Client: The target is a DUF4252 domain-containing protein from Flavobacteriaceae.

Target sequence: MESSKLEFKTFMLCFAFFFSCFTICNAQKIFNCNDNAFKSNLELKSKIDTILNSSDLIQFGYDQKFKKSEKSNIIDIRYENLNHIKDLNSLEKSTVKYCIIRLKKYNAPIDLQVINALINLELIHIIIETDYSDTFSLLNIKNPNLLITYLISVPQ

Starting minibinder: GERERRRRFLEALRAALAEIEALKEAGGSPEEVLALKARLLEELRPFSSRLGLFDQSFFQYALRMTGTPADALIYVHRRKIEIVERRLAAEAA

Predicted complex (target, then binder):
């Protein structure tokens, strides 16, 4: 009994350690595109460049919605217009894999609750068009495998 | 100092915008506009390390909105000017 109780406590400590490590491994993957370390990720950089240069996407945030095809897999949207994602039909929501979100003014934390409706989303690229304070932080992302990149693009 | 660098940057941006507007008025082709875009980026790069990233982030967005390379480039440069003007005004306060 005493030996079994000690072994159980040791197992629970090891399990707690694994759980802690597992939780760290599941942390949201967020990359700052302004960092020099980002340069070494040529595949991700190339993917972002391709997305930014696409002519086949859904664009929100102006007088009219731009959409080239029913199978556009990219959304380009201003943060203040994120609720318009709710206006997409089921096919559009399931087809979108990439989302560009543009911040015109400081807003932290960034609330991405609406983005969870895009069930096949693989990457969010956030473009910050203003000076941004110390801490980049996000709220309400349910998919831990979603890749998030951000870029502060303000000229200095 | 930093305020003087931004003043020179603003002057250079305004000169760049005038060149773009002049090329548009002269009926410059999309190829000529894209060549001007590349040249201006190199001329302006000493003022700010983020200009390449700004252009990369905004040119296609502006092109989709405006419809032509010339108007897209004008839009992008007006945005740069607005940002630098706001920073200069904030420093004066």
């Amino acid at each position: 009994m005493e030996s079994s109780k000690l072994e159980f406590k040791t197992f629970m400590l090891c399990f707690a350690f694994f759980f802690s490590c597992f939780t760290i491994c599941n942390a949201q993957k967020i990359f700052n595109c302004n960092d020099n370390a980002f340069k070494s990720n040529l595949e991700l950089k190339s993917k972002i460049d391709t997305i930014l240069n696409s002519s086949d996407l859904i664009q929100f945030g102006y007088d009219q919605k731009f959409k080239k095809s029913e199978k556009s897999n990219i959304i380009d949207i201003r943060y203040e217009n994120l609720n318009h994602i709710k206006d997409l039909n089921s096919l559009e929501k399931s087809t979108v894999k990439y989302c560009i979100i543009r911040l015109k003014k400081y807003n932290a934390p960034i609330d991405l609750q609406v983005i969870n409706a895009l069930i096949n989303l693989e990457l969010i690229h956030i473009i910050i068009e203003t000076d941004y304070s110390d801490t980049f932080s996000l709220l309400n992302i349910k998919n831990p495998n979603l890749l998030i990149t951000y870029l502060i693009s303000v000229p200095q | 100092g930093e305020r003087e660098r931004r003043r020179r940057f603003l002057e250079a941006l305004r000169a760049a915008l005038a060149e773009i507007e002049a090329l548009k008025e002269a009926g410059g082709s999309p190829e000529e506009v894209l060549a001007l875009k590349a040249r201006l980026l190199e001329e302006l790069r000493p003022f700010s390390s983020r200009l390449g990233l700004f252009d990369q982030s905004f040119f296609q967005y502006a092109l989709r909105m405006t419809g032509t390379p010339a108007d897209a480039l004008i839009y992008v440069h007006r945005r740069k000017i607005e940002i630098v003007e706001r920073r200069l005004a904030a420093e004066a306060a």

Consultant: All structures and effects of sequence changes discussed here are computed predictions, not measurements.

Client: What does p.Lys80Arg do to the binder in the first round?

Consultant: Predicted binding is much weaker. Lys80, in helix 4, only grazes the target's Pro155, and with arginine no reliable pose emerges. The charge is unchanged, and so faint a contact doesn't explain the loss.

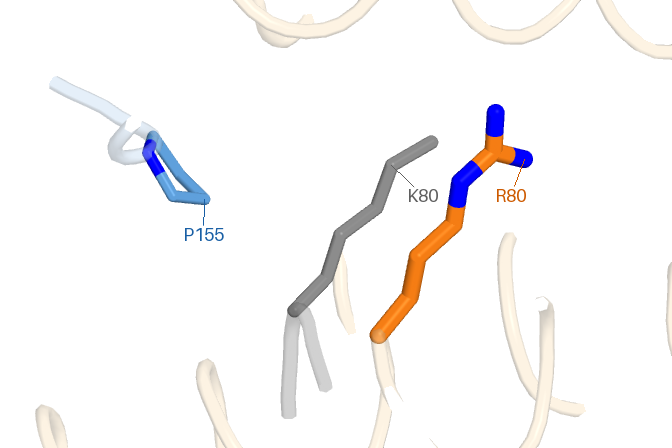
The p.Lys80Arg replacement by target Pro155, with the old side chain gray, the new one orange and target residues blue. In every panel, a dashed line is a polar contact in that particular model; the text counts only contacts that most of the models share.

Client: And p.Arg7Glu/p.Ser57Ala?

Consultant: A large predicted loss, with no settled pose. Arg7 in helix 1 has no stable contact, while Ser57 in helix 3 rests on target Ile127 and hydrogen-bonds through its backbone to target Arg102. Alanine retains that backbone, so either the missing hydroxyl or the charge reversal could be responsible.

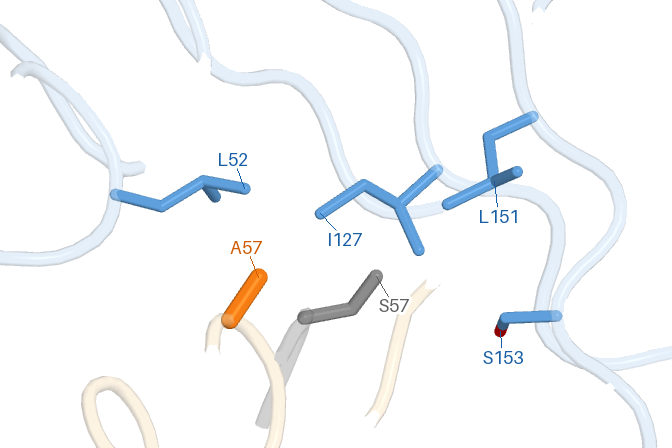
The p.Ser57Ala replacement, laid onto the parent's pose, near target Leu52, Ile127 and Leu151.

Client: How does p.Leu53Val/p.Phe58Tyr fare?

Consultant: It ranks higher and becomes the parent sequence. In the binder's loop, Val53 lies against target Leu151 as leucine did; in helix 3, Tyr58 keeps phenylalanine's contact with target Glu129. A compact hydrophobe may fit better, or a hydroxyl may suit the acidic neighbour, but their contributions can't be separated.

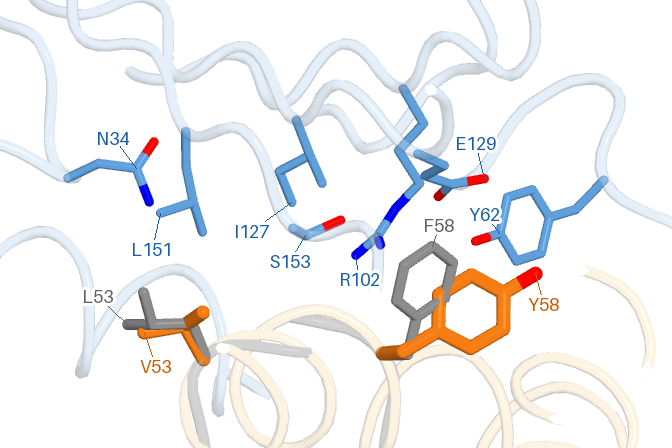
The p.Leu53Val/p.Phe58Tyr replacements with target residues including Ile127, Glu129 and Leu151.

Client: What about p.Ile83Lys/p.Arg87Lys, both in helix 4?

Consultant: Predicted binding is far weaker, and the binder finds no dependable placement. In the parent, Ile83 sits against target Val154 and Pro155, and Arg87 forms a salt bridge with target Asp131. A charge on that nonpolar patch may be costly, and lysine may not reproduce arginine's pairing geometry.

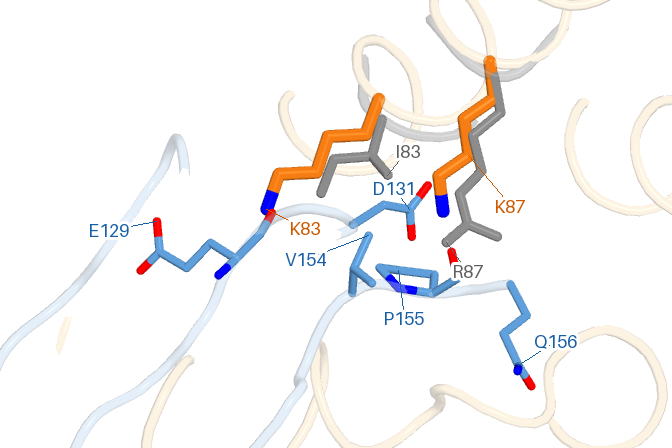
The p.Ile83Lys/p.Arg87Lys replacements, laid onto the parent's pose, near target Asp131, Val154 and Pro155.

Client: What happens with p.Arg64Phe?

Consultant: It is predicted to be harmful. Arg64 in helix 3 hydrogen-bonds to the target's Gln59 and Ser54 backbone and pairs with its Asp76, despite the like charge of target Arg102 nearby. Phenylalanine can make none of these polar bonds, which probably explains why the binder adopts another pose, with Phe64 against target Asn34, Asp35, Asn36 and Lys39.

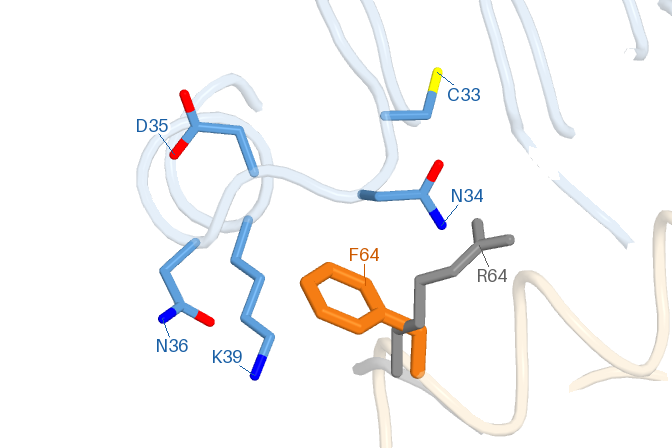
The p.Arg64Phe replacement, with the old binder laid onto the new pose, near target Asn34, Asp35, Asn36 and Lys39.

Client: And p.Phe54Asn/p.Arg87Asn?

Consultant: That ranks far lower, without a credible pose. The loop's Phe54 covers target Ser153 and Pro155, while Arg87 pairs with target Asp131. Small, neutral asparagine supplies neither a broad ring nor a positive charge, so either replacement could account for it.

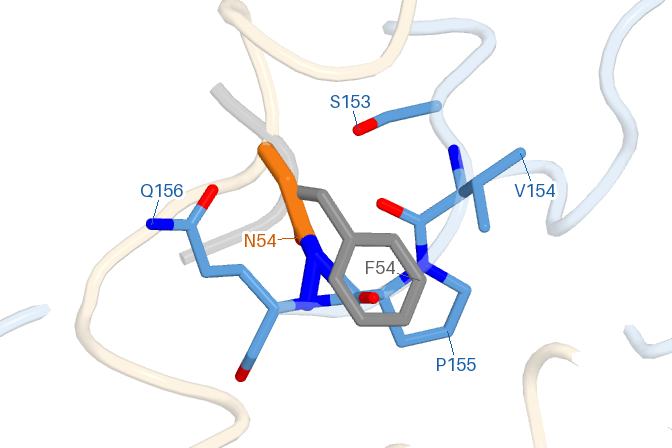
The p.Phe54Asn replacement near target Ser153, Val154 and Pro155.

Client: What comes of p.Arg6Glu/p.Met65Glu?

Consultant: A predicted loss. Arg6 in helix 1 and Met65 in helix 3 only brush target Gln156 and Asp63, respectively. Glu6 has no lasting contact, while Glu65 meets target Gly61 and hydrogen-bonds to the target's Tyr62 backbone. The pose shifts: binder Tyr61 gains contacts, but Leu51 and Phe54 leave target Pro155, and Arg5 loses its bond to target Gln156. Losing hold of the target's tail may outweigh the additions.

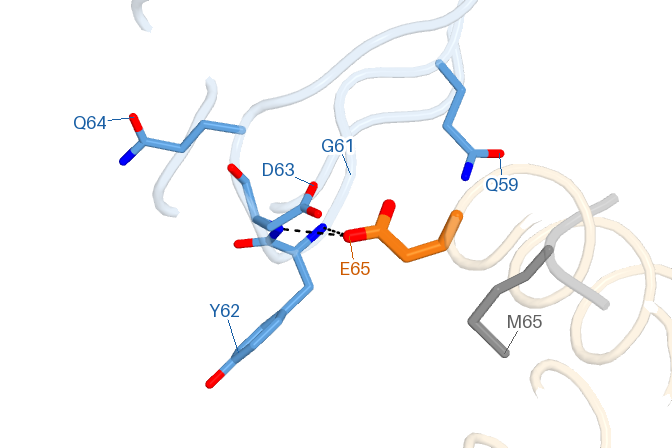
The p.Met65Glu replacement near target Gly61, Tyr62 and Asp63.

Client: Does p.Pro69Leu matter?

Consultant: It is predicted to be very harmful, leaving no trustworthy pose. Pro69 has no steady contact with the target, so contacts offer no explanation. Proline may help shape the start of helix 4.

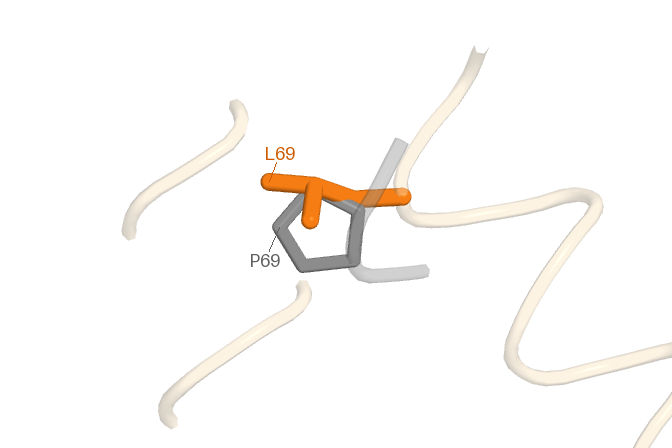
The p.Pro69Leu replacement, with no target residue close enough to draw.

Client: How about p.Arg6His/p.Arg64His?

Consultant: Predicted binding drops sharply, and no clear pose remains. Arg6 scarcely reaches the target, whereas Arg64 bonds to target Ser54, Gln59 and Asp76. Histidine is shorter and mostly neutral. Together with the phenylalanine result, this suggests position 64 needs reach and charge, though His6 may contribute.

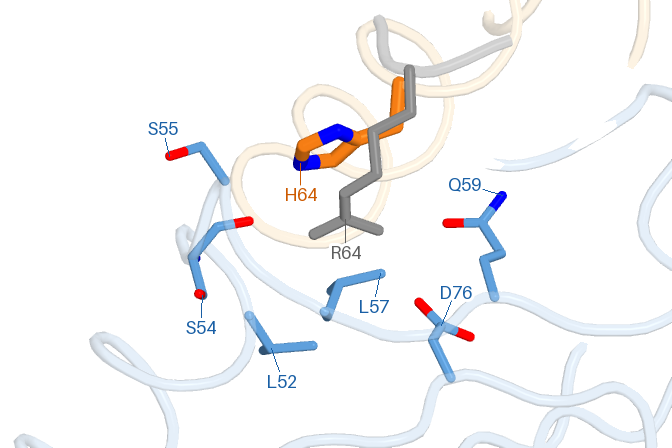
The p.Arg64His replacement, laid onto the parent's pose, near target Ser54, Gln59 and Asp76.

Client: What does p.Leu51His do?

Consultant: It brings a predicted gain and joins the parent sequence. Leu51 in the loop lies on target Pro155, while histidine has no steady partner, and binder Ser48 loses its bond to target Gln156. However, binder Val53, Phe54 and Tyr58 gain contacts with target Ser153, Glu129 and Arg102, respectively. The benefit seems indirect, perhaps from letting the loop settle differently.

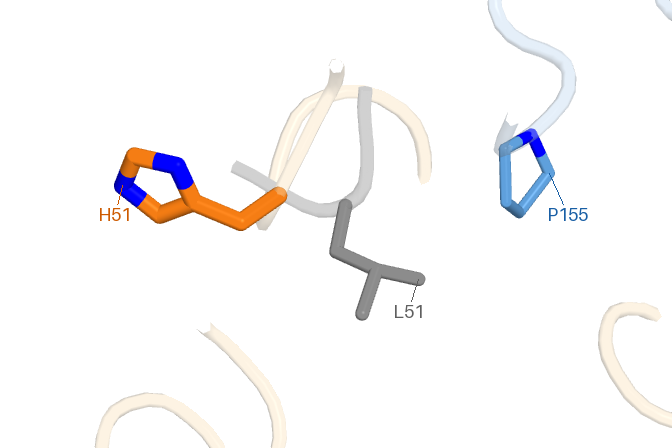
The p.Leu51His replacement beside target Pro155.

Client: And p.Gln56Pro/p.Lys80Arg?

Consultant: The pair ranks lower. Gln56 in helix 3 just skims target Leu52, and proline loses that touch. Arg80 keeps lysine's contact with target Pro155 and adds a hydrogen bond to its backbone. But the pose shifts: binder Arg6 and His51 reach target Asp131, while Phe9, Val53 and Phe54 lose contacts. Proline may distort the helix, though the pair doesn't isolate it.

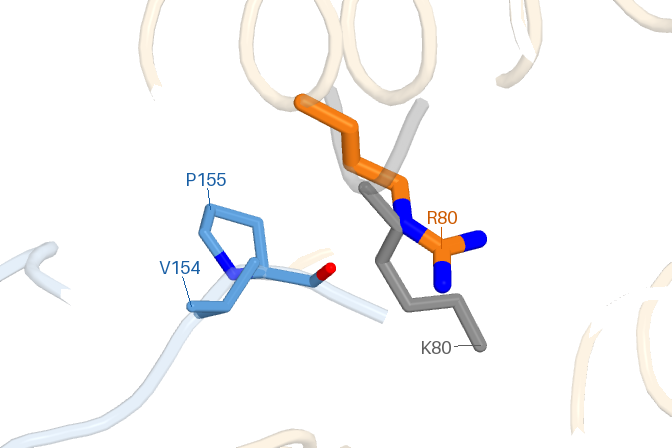
The p.Lys80Arg replacement near target Val154 and Pro155.

Client: What about p.Thr68Ser/p.Lys80Arg?

Consultant: The predicted loss is large, and the placement becomes uncertain. Thr68, in the loop before helix 4, has no regular target partner, and Lys80 rests on target Pro155. Both replacements are conservative, and the contacts leave the result unexplained.

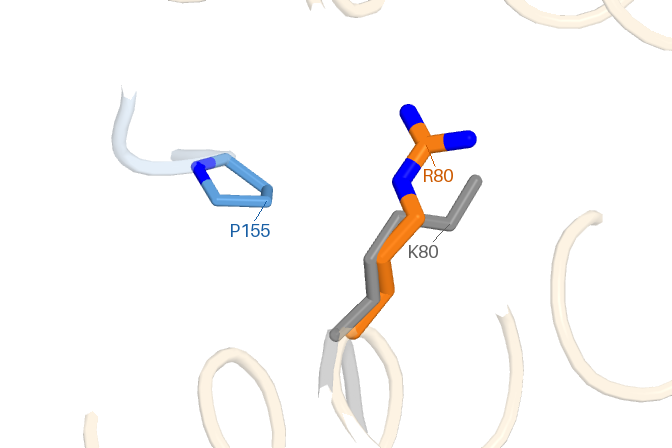
The p.Lys80Arg replacement next to target Pro155.

Client: How does p.Phe54Met fare?

Consultant: Much weaker binding is predicted, with no convincing pose. Phe54 in the parent lies across target Glu129 and Ser153. Methionine is hydrophobic but flexible and lacks a flat face. This lone replacement suggests the ring matters, consistent with the asparagine variant.

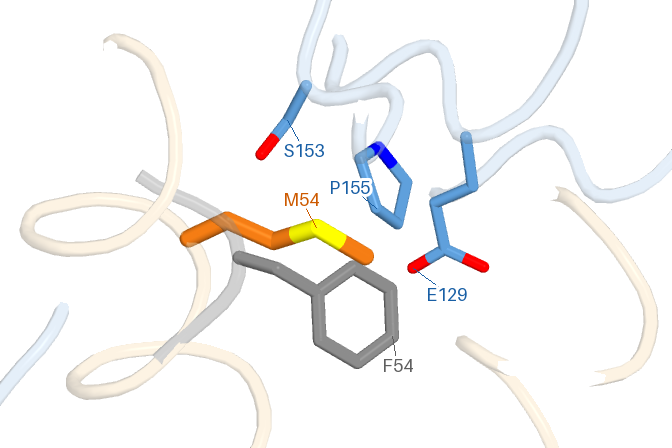
The p.Phe54Met replacement near target Glu129, Ser153 and Pro155.

Client: And p.Ser48Ala/p.Tyr75Phe?

Consultant: That ranks much lower. Each replacement removes a hydroxyl. Loop position 48 hardly meets the target either way, but Tyr75 in helix 4 hydrogen-bonds to target Arg78, which phenylalanine cannot do. The binder shifts, gaining contacts through Ser57 and Ile83 while Val53 leaves target Leu151 and Ser153. The lost bond is a plausible cause, though Ala48 may share responsibility.

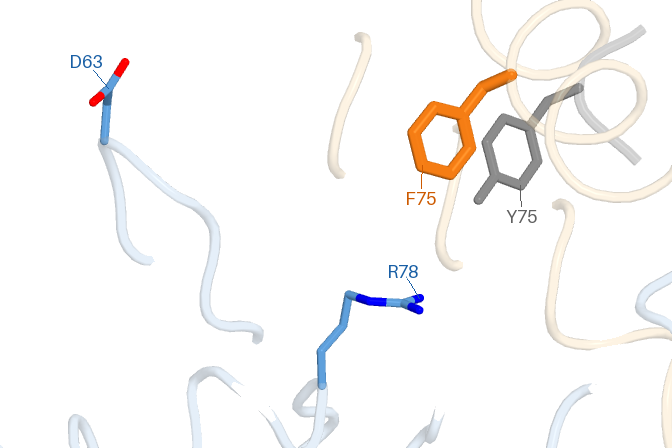
The p.Tyr75Phe replacement near target Asp63 and Arg78.

Client: What happens with p.Lys80Arg/p.Arg86Glu?

Consultant: Predicted binding is stronger, and both are kept. Position 80 gives up its contact with target Pro155, and position 86, also in helix 4, has no steady partner before or after. The pose shifts, so that binder His51 hydrogen-bonds to target Lys39 and Val53 reaches target Ile127 and Glu129, while Phe9 and Ser57 lose contacts. Arg80 appeared in losses earlier, so its effect may depend on context. It could pair with Glu86, or Glu86 could act alone; the contacts don't decide.

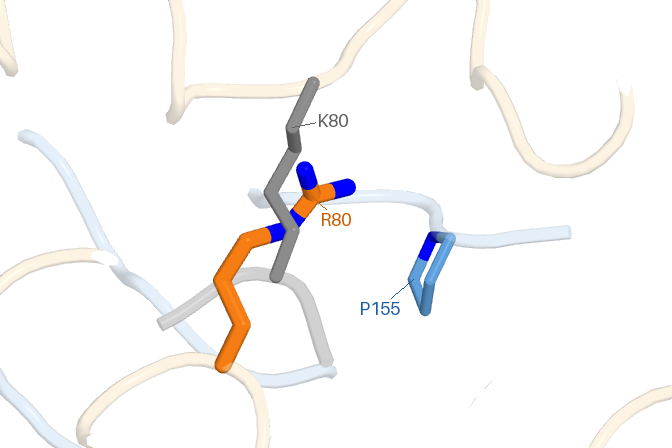
The p.Lys80Arg replacement shown with target Pro155.

Client: Which design comes out best overall?

Consultant: That last one, carrying p.Leu51His/p.Leu53Val/p.Phe58Tyr/p.Lys80Arg/p.Arg86Glu. It ranks far higher than the start, and its interface is confidently predicted.

Final sequence: GERERRRRFLEALRAALAEIEALKEAGGSPEEVLALKARLLEELRPFSSRHGVFDQSYFQYALRMTGTPADALIYVHRRRIEIVEERLAAEAA

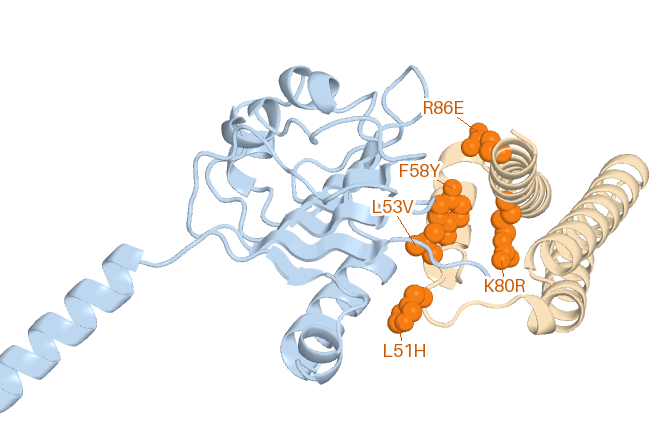
The whole final complex, with the target pale blue, the binder pale orange and side chains that differ from the start as orange spheres.

Client: So what does this target want from a binder?

Consultant: The predictions favor a long, positive side chain at binder position 64 to engage target Gln59 and Asp76, with Tyr61 beside it bonding to target Gln59 and Arg78. They favor a compact hydrophobe at 53 against target Ile127 and Leu151, tyrosine at 58 bonding to target Glu129, and histidine at 51 by target Lys39. In helix 4, Arg79 and Arg87 pair with target Glu129 and Asp131, with nonpolar Ile83 between them, while the binder's Arg5 holds the backbone of target Gln156. Several of these positions were never varied alone, so their individual importance is less certain.

The predictions argue against replacing the binder's Arg64, Phe54 or Pro69, even though the latter two are not among the final design's main contacts. More tentatively, they argue against a charge at 83, proline at 56, or losing Arg87 or the Tyr75 hydroxyl.